# Side-chain replacements in a minibinder against a PIN family toxin

The target is a putative PIN family toxin from a toxin-antitoxin system of Euryarchaeota.

Target sequence: MRIFIDANILISGIVFEGNEREFLKKSISKEIQLVSSEDAINEVSKIIEMKFPEFINLYYELLTILDIEIISRKKYKNRIKDYTMIRDKNDRHILASAAEGKCGYIATGDKDLLVLIEYENIKIVNVRSLMKSLNI

Starting minibinder, 74 residues: MSEYFKKFKGQNGKGLERIFDGIVPLSTKGSPEENEKIIKQFLSERFLSQNPDATEEEFEKYLEKALKKYKKLQ

Structure prediction before any mutation:
């Protein structure tokens, strides 16, 4: 099962105890392939370095153990402009990269994405709902 | 004979969540040596659970490569 996680899911799982960290942990022992984008990972790196530098070691450790598949920007950059249904241009890479990565789910807290419910057989859900539907 | 090969050969990955829980506190309190040790344990258990027929040589080759990659992030 291929599940796209956005930058905010990863940052929240690194910095706080909560549903995001629990989801990341549960993905290890389930048949889950975590997927993200080059744009999302670059954003996480910038925010951790700038705002949460005390978590930098945990970030690198989680990158090592979570085995996240990172979709290269070269593979989706030309499709970003096609996702005009998403108001915030900075979030269009999420759908473009998730589609390129053949994800069945996008896990996000972004209301502009959540309102779509589903796009091209990709279910867009928050982490709490996703964990319930996966029985984790 | 590698201690991690002997320890984790035949395991089904049941300890991975517990090791994850141990990583979180060590990343802010532990020495680089302690952090690397727990990462090594995780990588060893995961590889051997996914590759039950791996030889000790195949395991050691994997672990060396995986630790090199981890150290590059530092």
């Amino acid at each position: 099962m291929r599940i796209f996680i956005d930058a905010n899911i990863l940052i929240s799982g690194i910095v706080f105890e909560g549903n995001e960290r629990e989801f990341l942990k549960k993905s290890i022992s389930k048949e889950i392939q975590l997927v993200s984008s080059e744009d999302a990972i670059n954003e996480v790196s910038k925010i951790i370095e700038m705002k949460f530098p005390e978590f930098i070691n945990l970030y690198y450790e989680l990158l090592t153990i979570l085995d996240i598949e990172i979709i290269s920007r070269k593979k989706y950059k030309n499709r970003i402009k096609d996702y005009t249904m998403i108001r915030d241009k900075n979030d269009r890479h999420i759908l473009a990269s998730a589609a390129e990565g053949k994800c069945g789910y996008i896990a996000t807290g972004d209301k502009d994405l959540l309102v779509l419910i589903e796009y091209e057989n990709i279910k867009i859900v928050n982490v709490r709902s996703l964990m319930k539907s996966l029985n984790i | 004979m590698s201690e991690y090969f002997k320890k984790f050969k035949g395991q089904n990955g049941k300890g991975l969540e517990r090791i994850f829980d141990g990583i979180v506190p060590l990343s802010t309190k532990g020495s680089p040596e302690e952090n690397e040790k727990i990462i090594k344990q995780f990588l060893s258990e995961r590889f051997l659970s996914q590759n039950p027929d791996a030889t000790e040589e195949e395991f050691e080759k994997y672990l060396e490569k995986a630790l090199k990659k981890y150290k590059k992030l530092q």

The site is mostly helical and spans two stretches of the target, R21 to S29 and E54 to D67. It combines nonpolar side chains, including I28, F55, L58, L62 and I65, with basic R21, K25 and K26 and acidic E54, E61 and D67. The binder meets it with helices 2, 3 and 4.

All structures and outcomes here come from computation, not from experiment. Each design makes one replacement in the running best, initially the starting minibinder, and is compared with it.

## Design 1: K71->R

Binder K71, in helix 4, has no persistent contact with the target. Predicted affinity is essentially unchanged with arginine, and the replacement is not kept. R71 finds no lasting partner either, as seems reasonable for an exchange of positive side chains away from the interface.

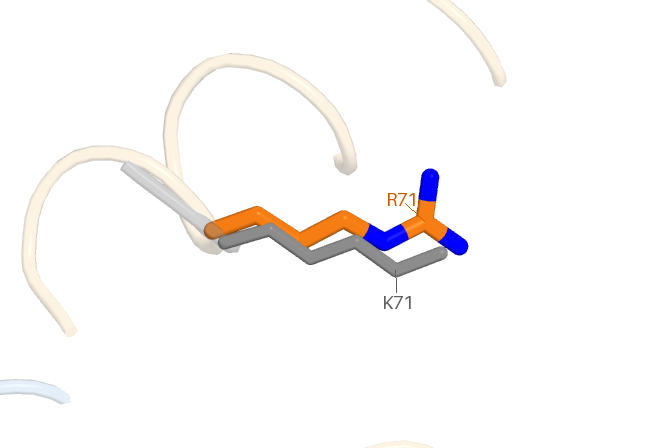
Binder K71->R, with the old side chain in gray and the new one in orange; target residues, blue in close-ups, are too distant to appear here. Only one of the repeated predictions is pictured each time, with dashes for its possible hydrogen bonds; the text goes by what most predictions agree on, which may be fewer bonds.

## Design 2: L73->D

Binder L73, near the end of helix 4, rests against target Y60. The aspartate design underperforms in silico and is set aside. D73 has no stable contact with the target, although binder Y70 gains a hydrogen bond to target E61. A short, charged side chain is probably a poor substitute for leucine against an aromatic ring.

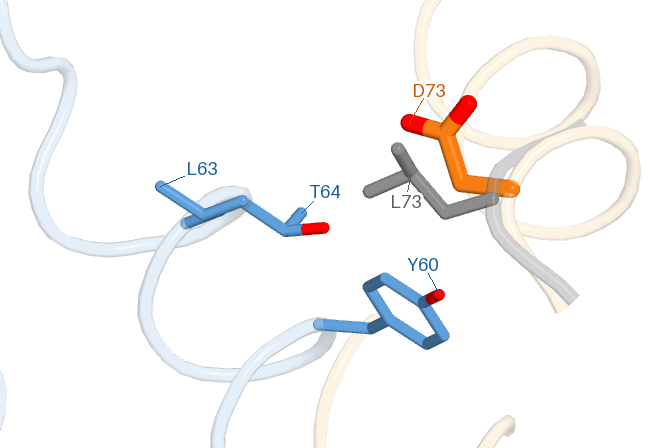
Binder L73->D with target Y60, L63 and T64.

## Design 3: S27->N

In helix 2, binder S27 lies against target L58. Asparagine is expected to hurt, so serine stays. The prediction cannot place N27 reliably, which leaves no contacts from which to explain the result.

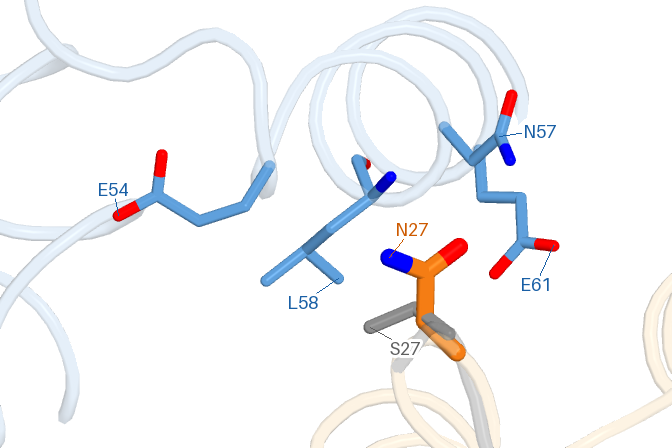
Binder S27->N with target E54, N57, L58 and E61.

## Design 4: S27->H

The same binder serine, next to target L58, now becomes histidine. This design comes out behind in the prediction and is dropped. H27 touches target F55 as well as L58, so added contact alone is not enough. Since both larger residues fare worse than serine, the position may have room only for a small side chain.

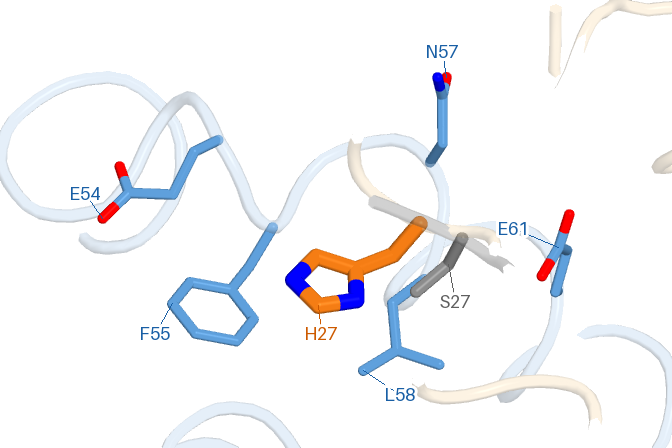
Binder S27->H among target E54, F55, N57, L58 and E61.

## Design 5: R46->K

Binder R46, in helix 3, donates a hydrogen bond to the backbone of target I65. With lysine, predicted affinity rises, and this design becomes the running best. K46 keeps both the positive charge and the hydrogen bond. The contacts do not account for the gain, though lysine's compact amino group may fit more easily than arginine's broad guanidinium group.

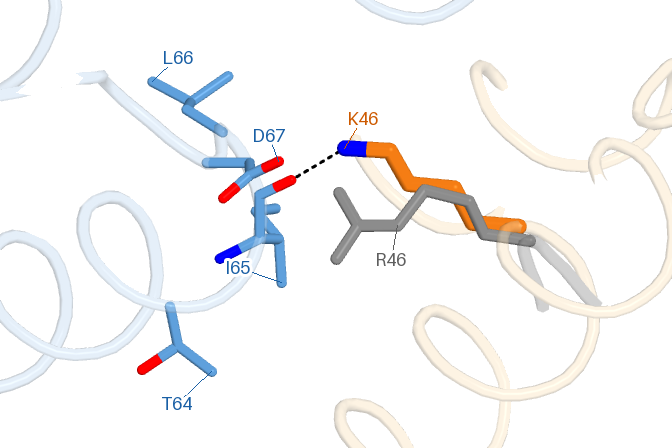
Binder R46->K beside target T64, I65, L66 and D67.

## Design 6: L16->F

Binder L16, in helix 2, makes a nonpolar contact with target I28. Phenylalanine is expected to reduce affinity sharply, and leucine is retained. F16 still meets I28, as binder K46 now does, but binder I23 loses its contact with target I65. The bulkier ring may shift how helix 2 sits on the target.

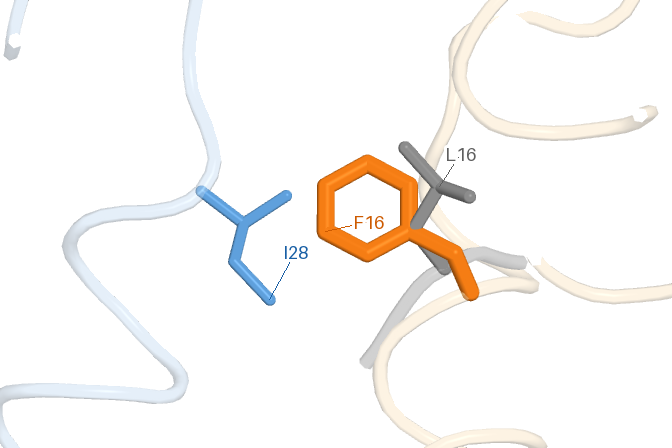
Binder L16->F next to target I28.

## Design 7: T28->M

Binder T28, in helix 2, only grazes target E54. The methionine design outperforms the running best in silico and takes its place, with K46 retained. M28 lies against both E54 and F55 in a target loop. Its long, flexible side chain probably reaches nonpolar surface that the short, branched threonine cannot cover.

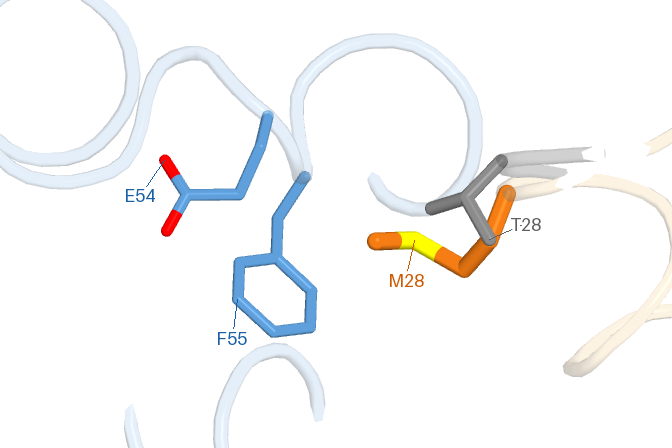
Binder T28->M with target E54 and F55.

## Design 8: L73->I

Binder L73, the helix 4 partner of target Y60, is exchanged for its isomer. Predicted affinity falls, and leucine stays. I73 still touches Y60, so no lost partner explains the drop. Isoleucine branches closer to the backbone, and together with the aspartate result this suggests that leucine's shape matters as well as its nonpolar character.

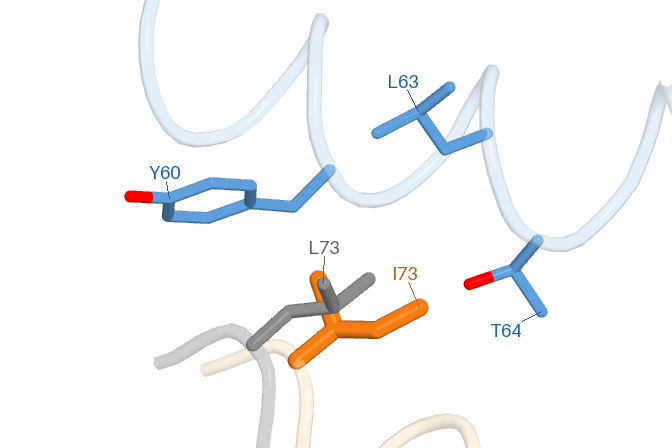
Binder L73->I with target Y60, L63 and T64.

## Design 9: E17->D

Binder E17, in helix 2, lies along target K25 and K26, forming a salt bridge with K26 and a hydrogen bond to target S29. Aspartate comes out about level in the prediction and is not adopted. D17 keeps the K25 contact and the salt bridge but loses the hydrogen bond, which therefore seems dispensable. Target I28 meanwhile trades contact with binder L16 for contact with binder K46.

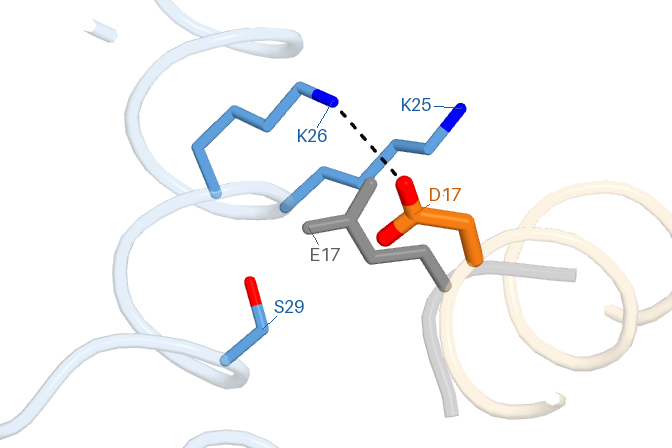
Binder E17->D near target K25, K26 and S29.

## Design 10: Q74->E

Q74, the binder's C-terminal residue, follows helix 4 and brushes target N57 and Y60. Glutamate is expected to hurt and is not carried forward. E74 retains only a faint contact with Y60. So small a change in contacts explains little, but extra negative charge may be unwelcome near this acidic stretch of the target.

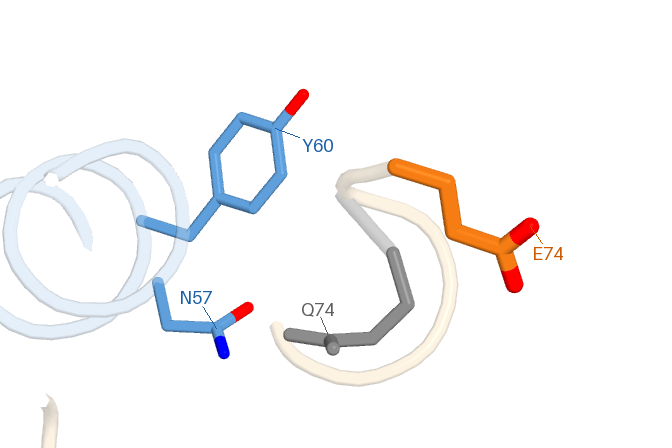
Binder Q74->E with target N57 and Y60.

## Design 11: L43->Y

Binder L43, in helix 3, sits against target T64. With tyrosine the design comes out far behind in the prediction and is discarded. Y43 hardly reaches T64, and the changes spread: binder I23 leaves target E61, binder L73 leaves target Y60, and binder K46 loses its hydrogen bond to the target I65 backbone. Binder E17 also comes close to the like-charged target E22. The large ring apparently unsettles the interface as a whole.

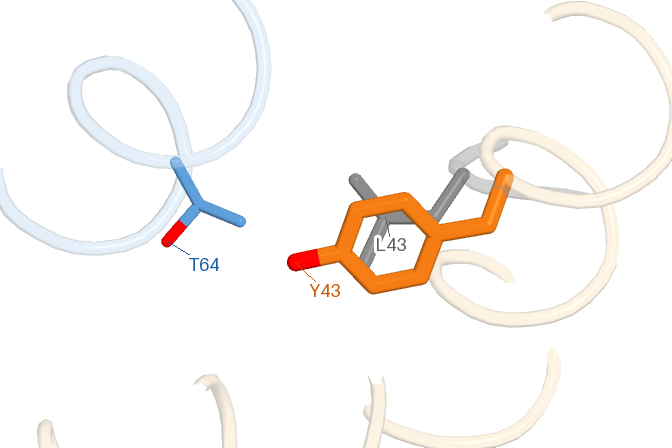
Binder L43->Y next to target T64.

## Design 12: F42->Y

Binder F42, in helix 3, contacts target I28 and I65. Predicted affinity falls steeply with tyrosine, so phenylalanine remains. Y42 keeps both contacts and adds a hydrogen bond to the I65 backbone, while binder E17 gains contact with target I28. These gains do not explain the result. One possibility is that burying a hydroxyl among nonpolar side chains costs more than the hydrogen bond returns.

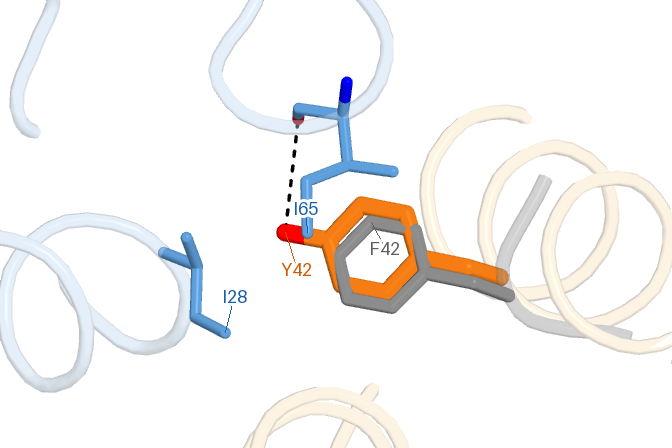
Binder F42->Y with target I28 and I65.

## Design 13: L43->H

Histidine now replaces binder L43, the helix 3 neighbour of target T64. The design underperforms in silico, leaving the running best as it is. H43 touches target I65 instead of T64; binder I23 loses I65, and binder V24 gains target R21. As with tyrosine, a rigid ring bearing polar atoms seems to suit this position less well than an aliphatic side chain.

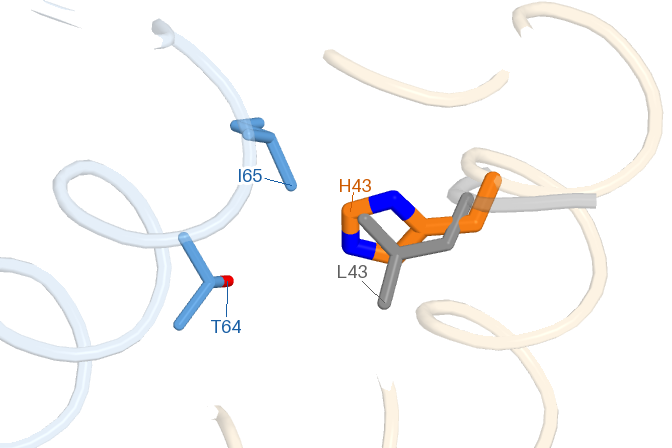
Binder L43->H with target T64 and I65.

## Design 14: A66->K

Binder A66, in helix 4, makes no lasting contact with the target. Lysine is expected to enhance affinity, and it joins M28 and K46 in the running best. K66 forms a hydrogen bond to the backbone of target T64 and a salt bridge with target D67, which now also pairs with binder K46. Elsewhere, binder L43 moves from target T64 to I65, binder I23 loses I65, and binder V24 gains target R21. The likely benefit is a positive side chain long enough to reach the acidic loop residue.

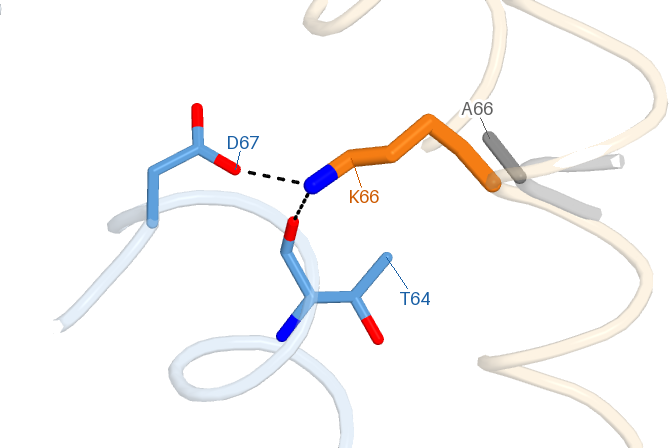
Binder A66->K with target T64 and D67.

## Design 15: I39->L

Binder I39, in helix 3, leans on target E61. Leucine makes no appreciable difference to predicted affinity, and isoleucine is kept. L39 makes the same contact, although a hydrogen bond from binder Y70 to target E61 is lost. Either aliphatic shape appears adequate here.

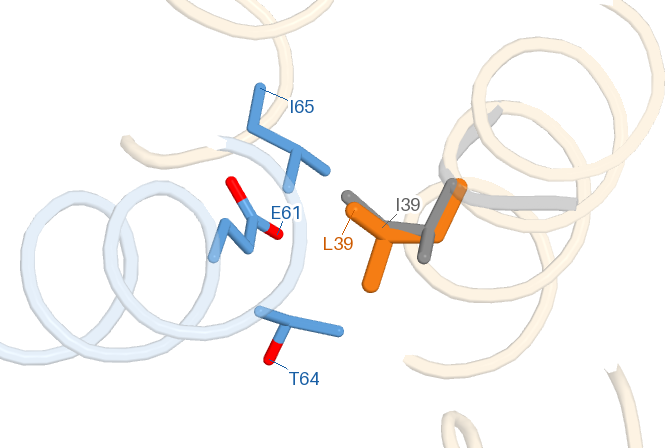
Binder I39->L near target E61, T64 and I65.

## Design 16: N35->R

Binder N35, in helix 3, is only just in contact with target E61. The arginine design comes out ahead in the prediction and becomes the running best. R35 forms a salt bridge with E61 and lies along target N57. Binder S27 gains a backbone hydrogen bond to N57, and binder I23 and L43 regain target I65 and T64, respectively, while binder Y70 loses its hydrogen bond to E61. Arginine's reach and charge probably turn a marginal contact into a useful ion pair.

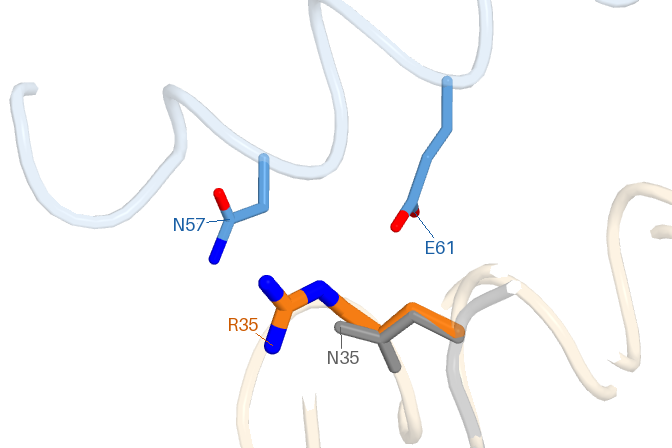
Binder N35->R with target N57 and E61.

## Design 17: E17->M

Methionine replaces binder E17, which contacts target K25, pairs with K26 and hydrogen-bonds to S29. Predicted affinity holds roughly steady, and glutamate stays. M17 keeps only the K25 contact. Binder K46 gains target I28, while binder L16 loses it and binder I23 loses target I65. Together with the aspartate result, this suggests that the polar bonds of E17 bring little net benefit, perhaps because water competes for them.

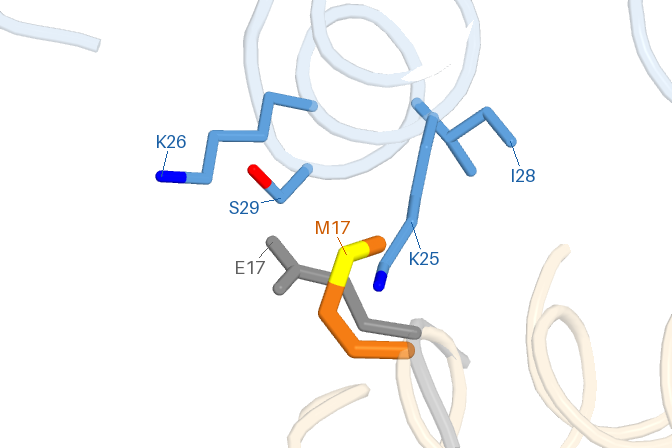
Binder E17->M among target K25, K26, I28 and S29.

## The best design and what the predictions favor

The best design overall carries T28->M/N35->R/R46->K/A66->K. It comes out far ahead of the starting minibinder in the prediction, and its interface is modelled with confidence.

Final sequence: MSEYFKKFKGQNGKGLERIFDGIVPLSMKGSPEEREKIIKQFLSEKFLSQNPDATEEEFEKYLEKKLKKYKKLQ

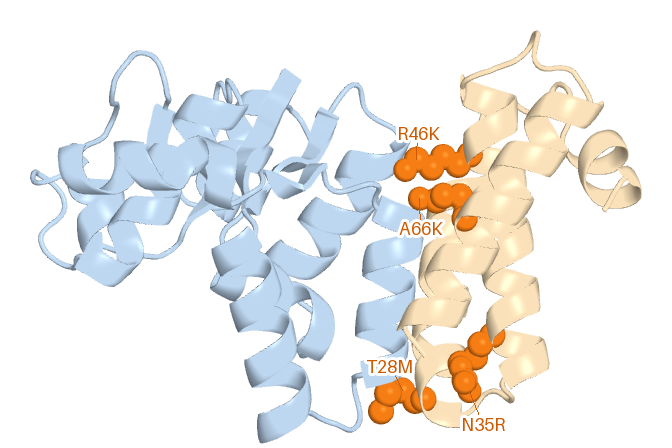
The whole final complex, with the target in pale blue, the binder in pale orange and the side chains that differ from the start as orange spheres.

The predictions favor a binder that preserves a closely fitted nonpolar core. Binder L16, F20, I23, F42 and L43 together cover target I28, L62, T64 and I65, although F20 and I23 are untested by replacement. Among the residues tried, leucine is preferred at binder positions 16 and 43, phenylalanine at 42, a small serine at 27 beside target L58, and leucine at 73 against target Y60.

Around that core, the predictions favor long side chains at positions that otherwise scarcely reach the target: methionine at binder position 28 for target E54 and F55, arginine at 35 for target E61, and lysine at 66 for target D67 and the T64 backbone. Lysine is also preferred to arginine at binder position 46, by the target I65 backbone. Binder positions 17, 39 and 71 tolerate the replacements tried.

The changes to avoid most are those with the largest predicted losses in the binder's core: phenylalanine at 16 and tyrosine at 42 or 43, even where a new hydrogen bond forms. The predictions also disfavor histidine at 43, larger residues at 27, isoleucine at 73 and acidic side chains at 73 or 74.